The nanobody covered a patch of a Lachnospiraceae acetyltransferase (GNAT) domain-containing protein where an aromatic-rich helical stretch meets several strands and loops. Initially, CDR1 and CDR2 lay against the helix, while CDR3 reached across to the strands.

Target sequence: MVIETDRLIIRDIELPDGEAFIHMALDGSLNDVGFGKDCSYWMDDWIIEAQNLAREDDPRKNYLAYVIEDKITGSPAGAVGCTFYEDLEKVGITYFIGADFRNNGYASEAIKLYRFYLAQRNQQF

Starting nanobody: QVQLVESGGGLAKPGGSLRLSCVATGTDYLIIFMGWYRQAPGKDRELVAEISNKGETKYADSVKGRFTISRDDAKNAVYLQMSDLKSEDTAVYYCNIKVAILRGVIPPTIDYWGQGTRVTVSS

Modelled complex:
Amino acid sequence: MVIETDRLIIRDIELPDGEAFIHMALDGSLNDVGFGKDCSYWMDDWIIEAQNLAREDDPRKNYLAYVIEDKITGSPAGAVGCTFYEDLEKVGITYFIGADFRNNGYASEAIKLYRFYLAQRNQQF
Amino acid sequence: QVQLVESGGGLAKPGGSLRLSCVATGTDYLIIFMGWYRQAPGKDRELVAEISNKGETKYADSVKGRFTISRDDAKNAVYLQMSDLKSEDTAVYYCNIKVAILRGVIPPTIDYWGQGTRVTVSS
């Protein structure tokens, strides 16, 4: 999947993206979202699972996760997707933005784009 | 449910050796760390050794060169080979694992602990 705005690309996660996510986690700014310093020990497994789930493209099967790429730097700026909450039987939008990319409106821009993508797929939240 | 079964503790003389074993059952989650902590009477629990799923190790300064940690991922087991034992190694040794649950965009991690195995080093 590849969708974009003027400033952002939302695309499938690949194994090389893991280095950027690990780097974002180094200063602790992603601890609140669960990407702590130990993320390097599960990052590749998480990306492989995300790739498999993205191939199925079913928001009710665990989660869907995509890179938010900054067009200016060509670097990952964060991730956006959805998580299936089994106890509620609901899909919710989830995201994070690396500290160096915050306060640019990237989260709102990425969520809006991804929400439109899901709506075109006739997905309910 | 996750269970940690420790074995291999006991009595040793100074200069002797013991091998601690711990087997984790009841999980198919990714075990990112396995390790050993110890607690002597009247003291806080301290890290002795840990080993990651990438083979990276960390040791307390007091045991470097004397203790060796290893893991067997096929058995979900962690081992602590203790050599050149000293009286200050006397403690209850606790197995610890940390797992990552790859569920959702934000995977949680959880620590599990064993019940402990006593090591006594005395002449």

All structures and effects on binding here were computed rather than measured, with each verdict resting on a model's assessment of the predicted interface. Numbering runs sequentially along each chain, not by an antibody scheme. Each design was made from the best one so far, called the parent sequence.

## Design 1: position 103

The CDR3 change p.Arg103Tyr was predicted to be harmful. Arginine had only grazed the target's Asn62, Tyr63 and Glu86, yet the tyrosine variant could not be placed reliably. Such light contacts did not explain the setback, and the parent sequence stayed.

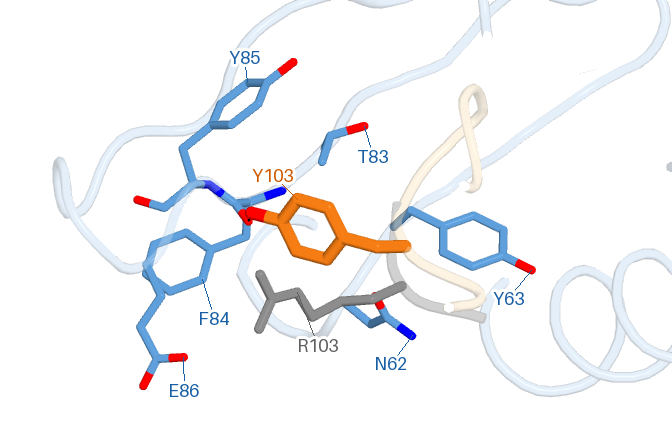
The p.Arg103Tyr site, with the old side chain gray, the new one orange and target residues, including Asn62, Tyr63 and Glu86, blue. Each close-up shows one of several predicted models, with close polar atoms joined by dashes; only those that persist from model to model count as bonds in the text.

## Design 2: positions 33 and 102

Together, p.Phe33Asn in CDR1 and p.Leu102Val in CDR3 were predicted to be very harmful, and were dropped. Phe33 had rested against target Asp38 and Tyr41, and Leu102 against target Asp45 and Trp46. With both shortened, no dependable binding arrangement emerged. Lost hydrophobic coverage of the helix was a plausible cause, though neither change could be singled out.

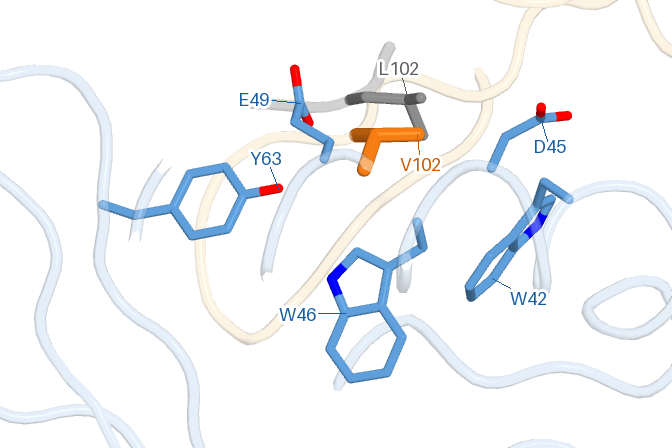
The p.Leu102Val change near target Trp42, Asp45 and Trp46.

## Design 3: positions 102 and 106

Pairing p.Leu102Phe with p.Ile106Leu in CDR3 was predicted to be helpful. Residue 102 gave up a backbone hydrogen bond to target Asn62, but its ring kept the Asp45 and Trp46 contacts and added Trp42, Glu49 and Tyr63. Residue 106 stayed on target Val33 and traded Gly34 for Thr94.

Nearby, the backbone hydrogen bond to target Thr83 passed from Val105 to Arg103, Val105 reached target Tyr95, and Pro107 left target Trp46. A phenyl ring probably suited the aromatic surroundings, but the credit belonged to the pair. Both changes entered the parent sequence.

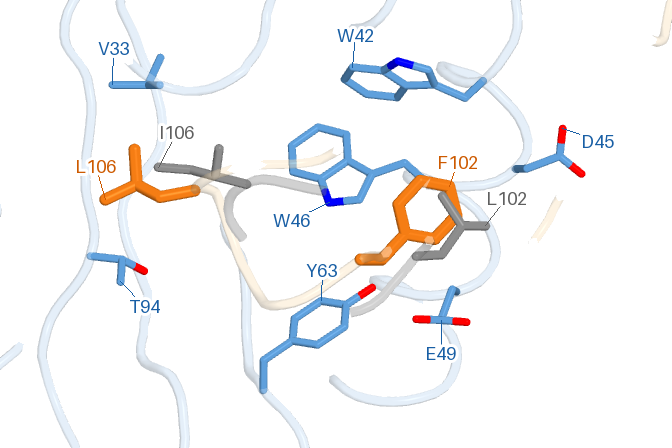
The p.Leu102Phe and p.Ile106Leu changes with target Val33, Trp42, Trp46, Tyr63 and Thr94.

## Design 4: position 104

In CDR3, p.Gly104Tyr was predicted to be harmful and was not kept. The glycine backbone, by now, hydrogen-bonded to target Trp46, whereas tyrosine merely brushed Trp46 and Tyr63. Arg103 lost its bond to target Thr83, and Val105 came away from target Ala79 and Tyr95. The ring was probably too bulky to fit without displacing the loop.

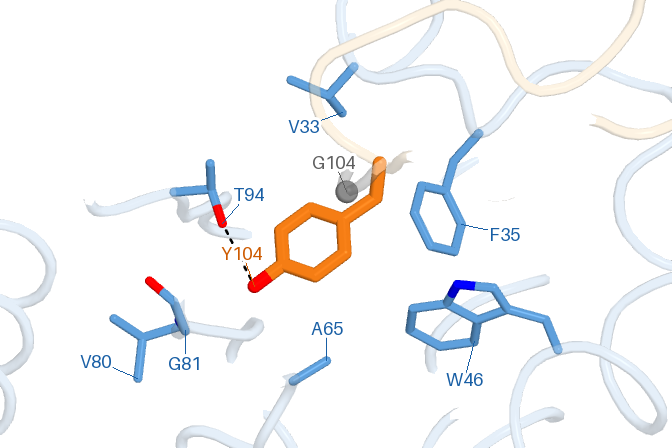
The p.Gly104Tyr change near target Trp46, Ala65 and Thr94, with the old binder overlaid on the new pose.

## Design 5: position 108

Further along CDR3, p.Pro108Met was predicted to be helpful. Proline had scarcely met target Gly34, and methionine found no consistent partner, so direct contacts did not account for the gain. Its neighbour Pro107 did regain target Trp46, suggesting that the loop settled better without the second proline's constraint. Met108 was carried forward.

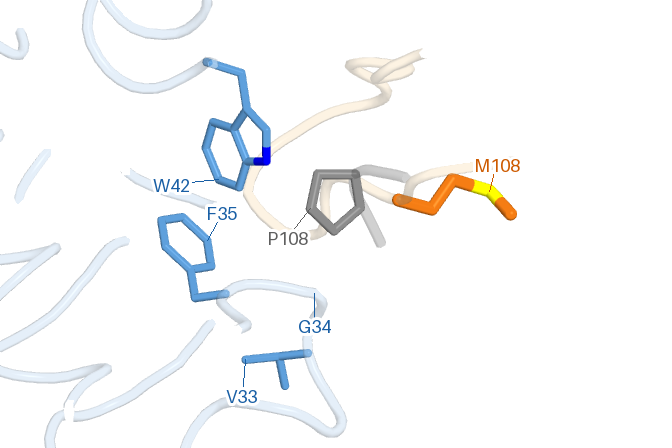
The p.Pro108Met change beside target Val33, Gly34, Phe35 and Trp42.

## Design 6: positions 53 and 56

The CDR2 changes p.Asn53Val and p.Glu56Leu were jointly predicted to be harmful. Asn53 had hydrogen-bonded to the backbone of target Tyr41, and Glu56 had both bonded to and packed against that residue. Their replacements, whose side chains cannot form hydrogen bonds, hardly touched it. This edge of the site seemed to need polar partners, and neither change was retained.

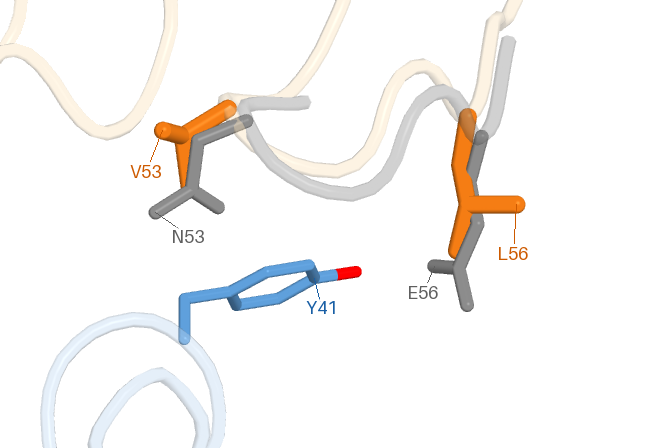
The p.Asn53Val and p.Glu56Leu changes around target Tyr41.

## Design 7: position 107

The prediction for p.Pro107Val in CDR3 was that it would be helpful. Valine kept proline's packing against target Phe35 and Trp42, lost Trp46, and formed a backbone-to-backbone hydrogen bond with target Val33. Unlike proline, valine has a backbone NH to donate, which may have enabled that bond. Val107 joined the parent sequence.

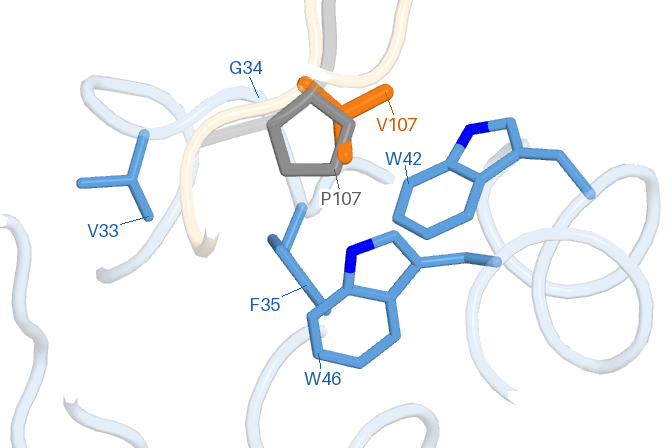
The p.Pro107Val change with target Val33, Phe35, Trp42 and Trp46.

## Design 8: positions 54 and 105

Combining p.Lys54Leu in CDR2 with p.Val105Trp in CDR3 was predicted to be strongly harmful. Leucine still lay against target Tyr41 but lacked lysine's hydrogen bond to the Ser40 backbone. Tryptophan kept valine's contacts on the target strands, lost Trp46, and added Tyr63, Gly81 and a bond to the Leu64 backbone.

Meanwhile, binder Phe33, Phe102 and Arg103 lost their respective contacts with target Asp38, Tyr63 and Thr83. The large indole may have made room for itself at the wider interface's expense, although its effect could not be separated from that of Leu54. Both were discarded.

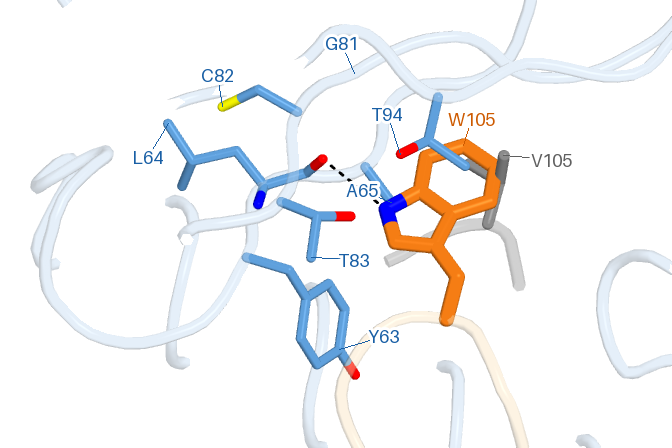
The p.Val105Trp change among target Tyr63, Leu64, Ala65, Gly81 and Thr94.

## Design 9: position 106

Shortening a CDR3 side chain through p.Leu106Val was predicted to be harmless, with no real gain. Leucine had touched target Val33 and Thr94, while valine reached only Val33. The Thr94 contact therefore looked dispensable here. The parent sequence kept leucine.

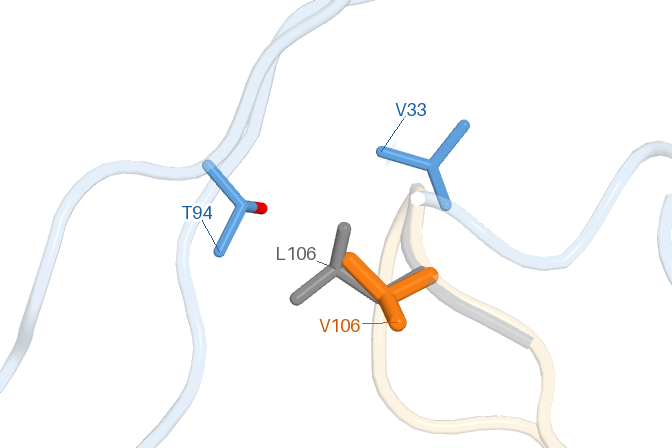
The p.Leu106Val change beside target Val33 and Thr94.

## Design 10: position 104

The change p.Gly104Ser was predicted to be harmless, leaving the design about level. Serine preserved the backbone bond to target Trp46, packed against Tyr63 and Cys82, and hydrogen-bonded to Thr94 and the backbones of Leu64 and Cys82. Binder Arg103 lost its bond to target Thr83. The new bonds perhaps only repaid the cost of taking a hydroxyl out of water, and glycine stayed.

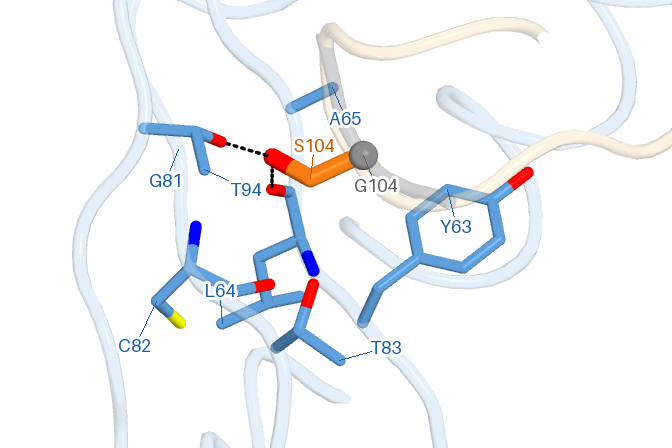
The p.Gly104Ser change with target Tyr63, Leu64, Cys82 and Thr94.

## Design 11: positions 103 and 104

Made side by side, p.Arg103Tyr and p.Gly104Ile were predicted to be severely harmful. The backbone bonds to target Thr83 and Trp46 both disappeared. Tyrosine only skimmed target Tyr85, isoleucine sat against Thr83 and Thr94, and binder Val105 lost target Ala65 and Ala79. As in design 4, bulk at 104 may have dislodged Val105, but Tyr103 had also been unfavorable alone. Neither was adopted.

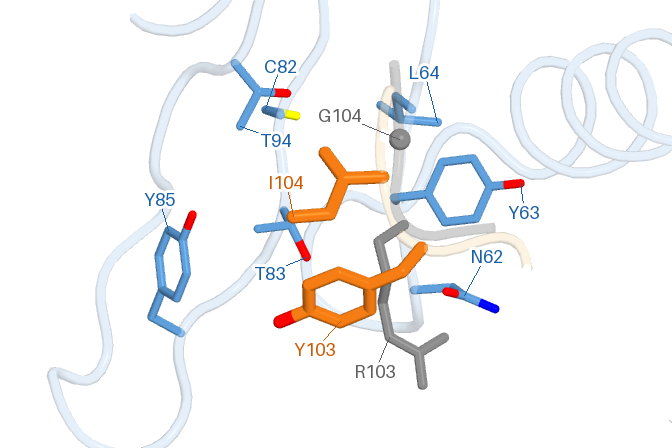
The p.Arg103Tyr and p.Gly104Ile changes near target Thr83, Tyr85 and Thr94.

## Design 12: position 105

For p.Val105Ile, the predicted effect was harmless and essentially neutral. Isoleucine held on to target Ala79, Val80, Thr94, Tyr95 and Phe96 but let go of Trp46 and Ala65. Binder Val107 shifted from target Phe35 to Trp46, possibly compensating. The site seemed to tolerate one extra carbon, and valine remained in the parent sequence.

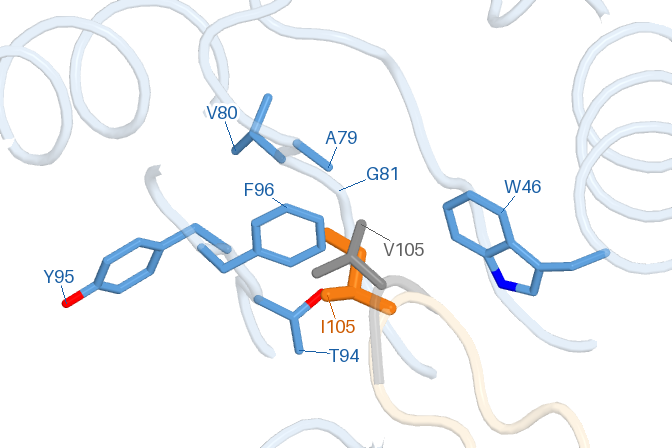
The p.Val105Ile change among target Trp46, Ala79, Val80, Tyr95 and Phe96.

## Design 13: position 103

Swapping basic residues with p.Arg103Lys was predicted to be harmless, making little difference. Lysine lost the backbone bond to target Thr83 and touched Tyr63 and Thr83 only lightly. That bond apparently mattered little, as design 10 had also suggested. Arginine was retained.

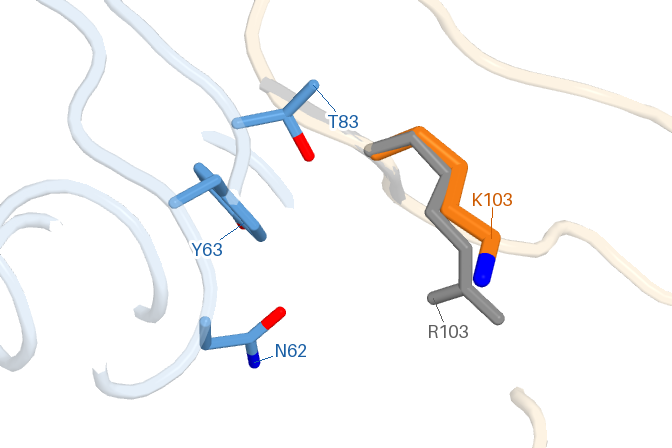
The p.Arg103Lys change near target Asn62, Tyr63 and Thr83.

## Design 14: position 104

Adding a methyl group through p.Gly104Ala was predicted to be harmless but no improvement. Alanine kept the backbone bond to target Trp46 and nestled against Tyr63, Gly81 and Cys82, while binder Arg103 again lost its Thr83 bond. There appeared to be room for a small side chain without any reward for it, and the parent sequence stood.

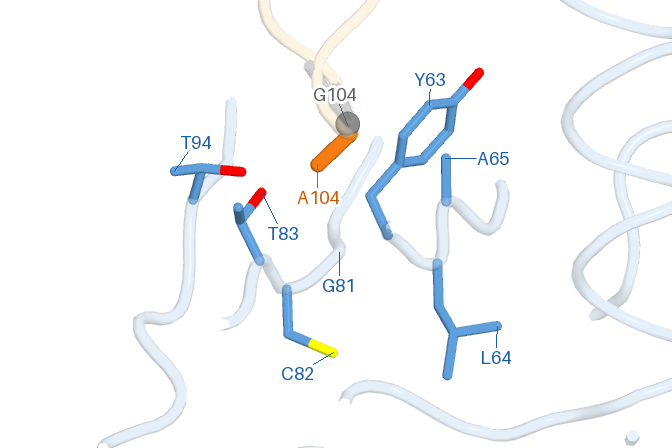
The p.Gly104Ala change with target Tyr63, Gly81 and Cys82.

## Design 15: positions 30 and 106

With p.Leu30Phe in CDR1 and p.Leu106His in CDR3, the combined effect was predicted to be harmful. Phe30 covered target Trp42 and Asp45, as leucine had. His106 retained target Val33 and Thr94 and bonded to the Tyr95 backbone.

Binder Val105 gained a backbone bond to target Thr94 and Val107 reached target Gly34, but Phe102 lost target Glu49 and Arg103 lost target Thr83. These exchanges gave no clear explanation. Crowding at 30 or partial burial of a polar histidine could have contributed, and both changes were dropped.

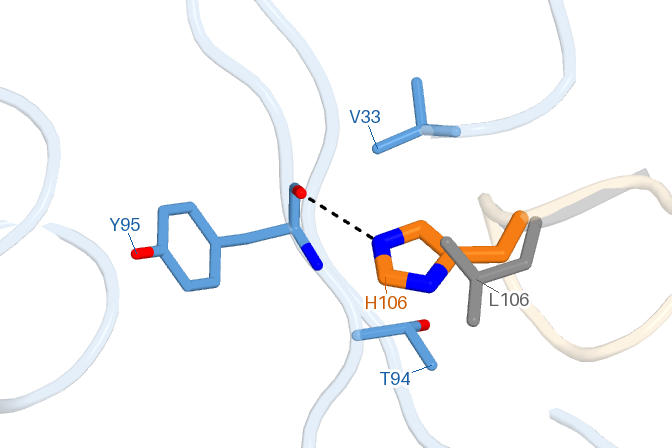
The p.Leu106His change beside target Val33, Thr94 and Tyr95.

## The resulting nanobody

The best design was design 7, carrying p.Leu102Phe, p.Ile106Leu, p.Pro107Val and p.Pro108Met. Its interface was modelled with confidence and predicted to be far better than the starting one.

Final sequence: QVQLVESGGGLAKPGGSLRLSCVATGTDYLIIFMGWYRQAPGKDRELVAEISNKGETKYADSVKGRFTISRDDAKNAVYLQMSDLKSEDTAVYYCNIKVAIFRGVLVMTIDYWGQGTRVTVSS

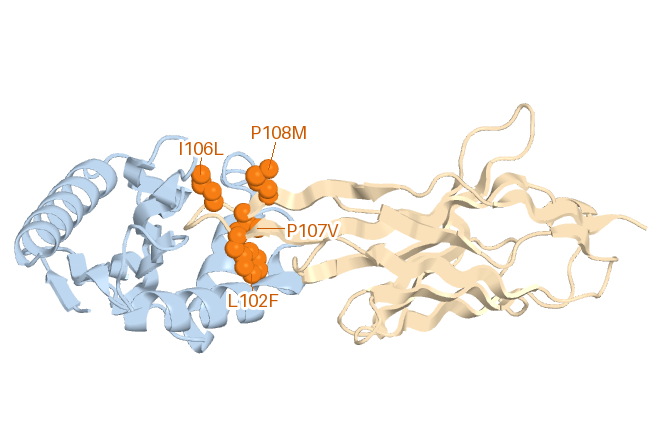
The whole final complex, with the target pale blue, the binder pale orange and the side chains that differ from the start as orange spheres.

The predictions favored a binder that covered the target's Tyr41, Trp42 and Trp46 with hydrophobic side chains at 30, 32, 33 and 102. Phenylalanine did well at 102, though it was tested only alongside Leu106. In CDR2, they favored keeping polar Asn53, Lys54 and Glu56 as hydrogen-bond partners for target Ser40 and Tyr41.

In CDR3, the preferred pattern was arginine or lysine at 103, glycine, alanine or serine at 104, and valine or isoleucine at 105 against the strands. After these came an aliphatic residue at 106, and valine and methionine in place of the prolines at 107 and 108. The predictions argued against tyrosine at 103 and bulk at 104. On the weaker evidence of paired changes, they also discouraged shrinking 33 and 102, making the CDR2 contacts nonpolar, placing tryptophan at 105, and combining Phe30 with His106.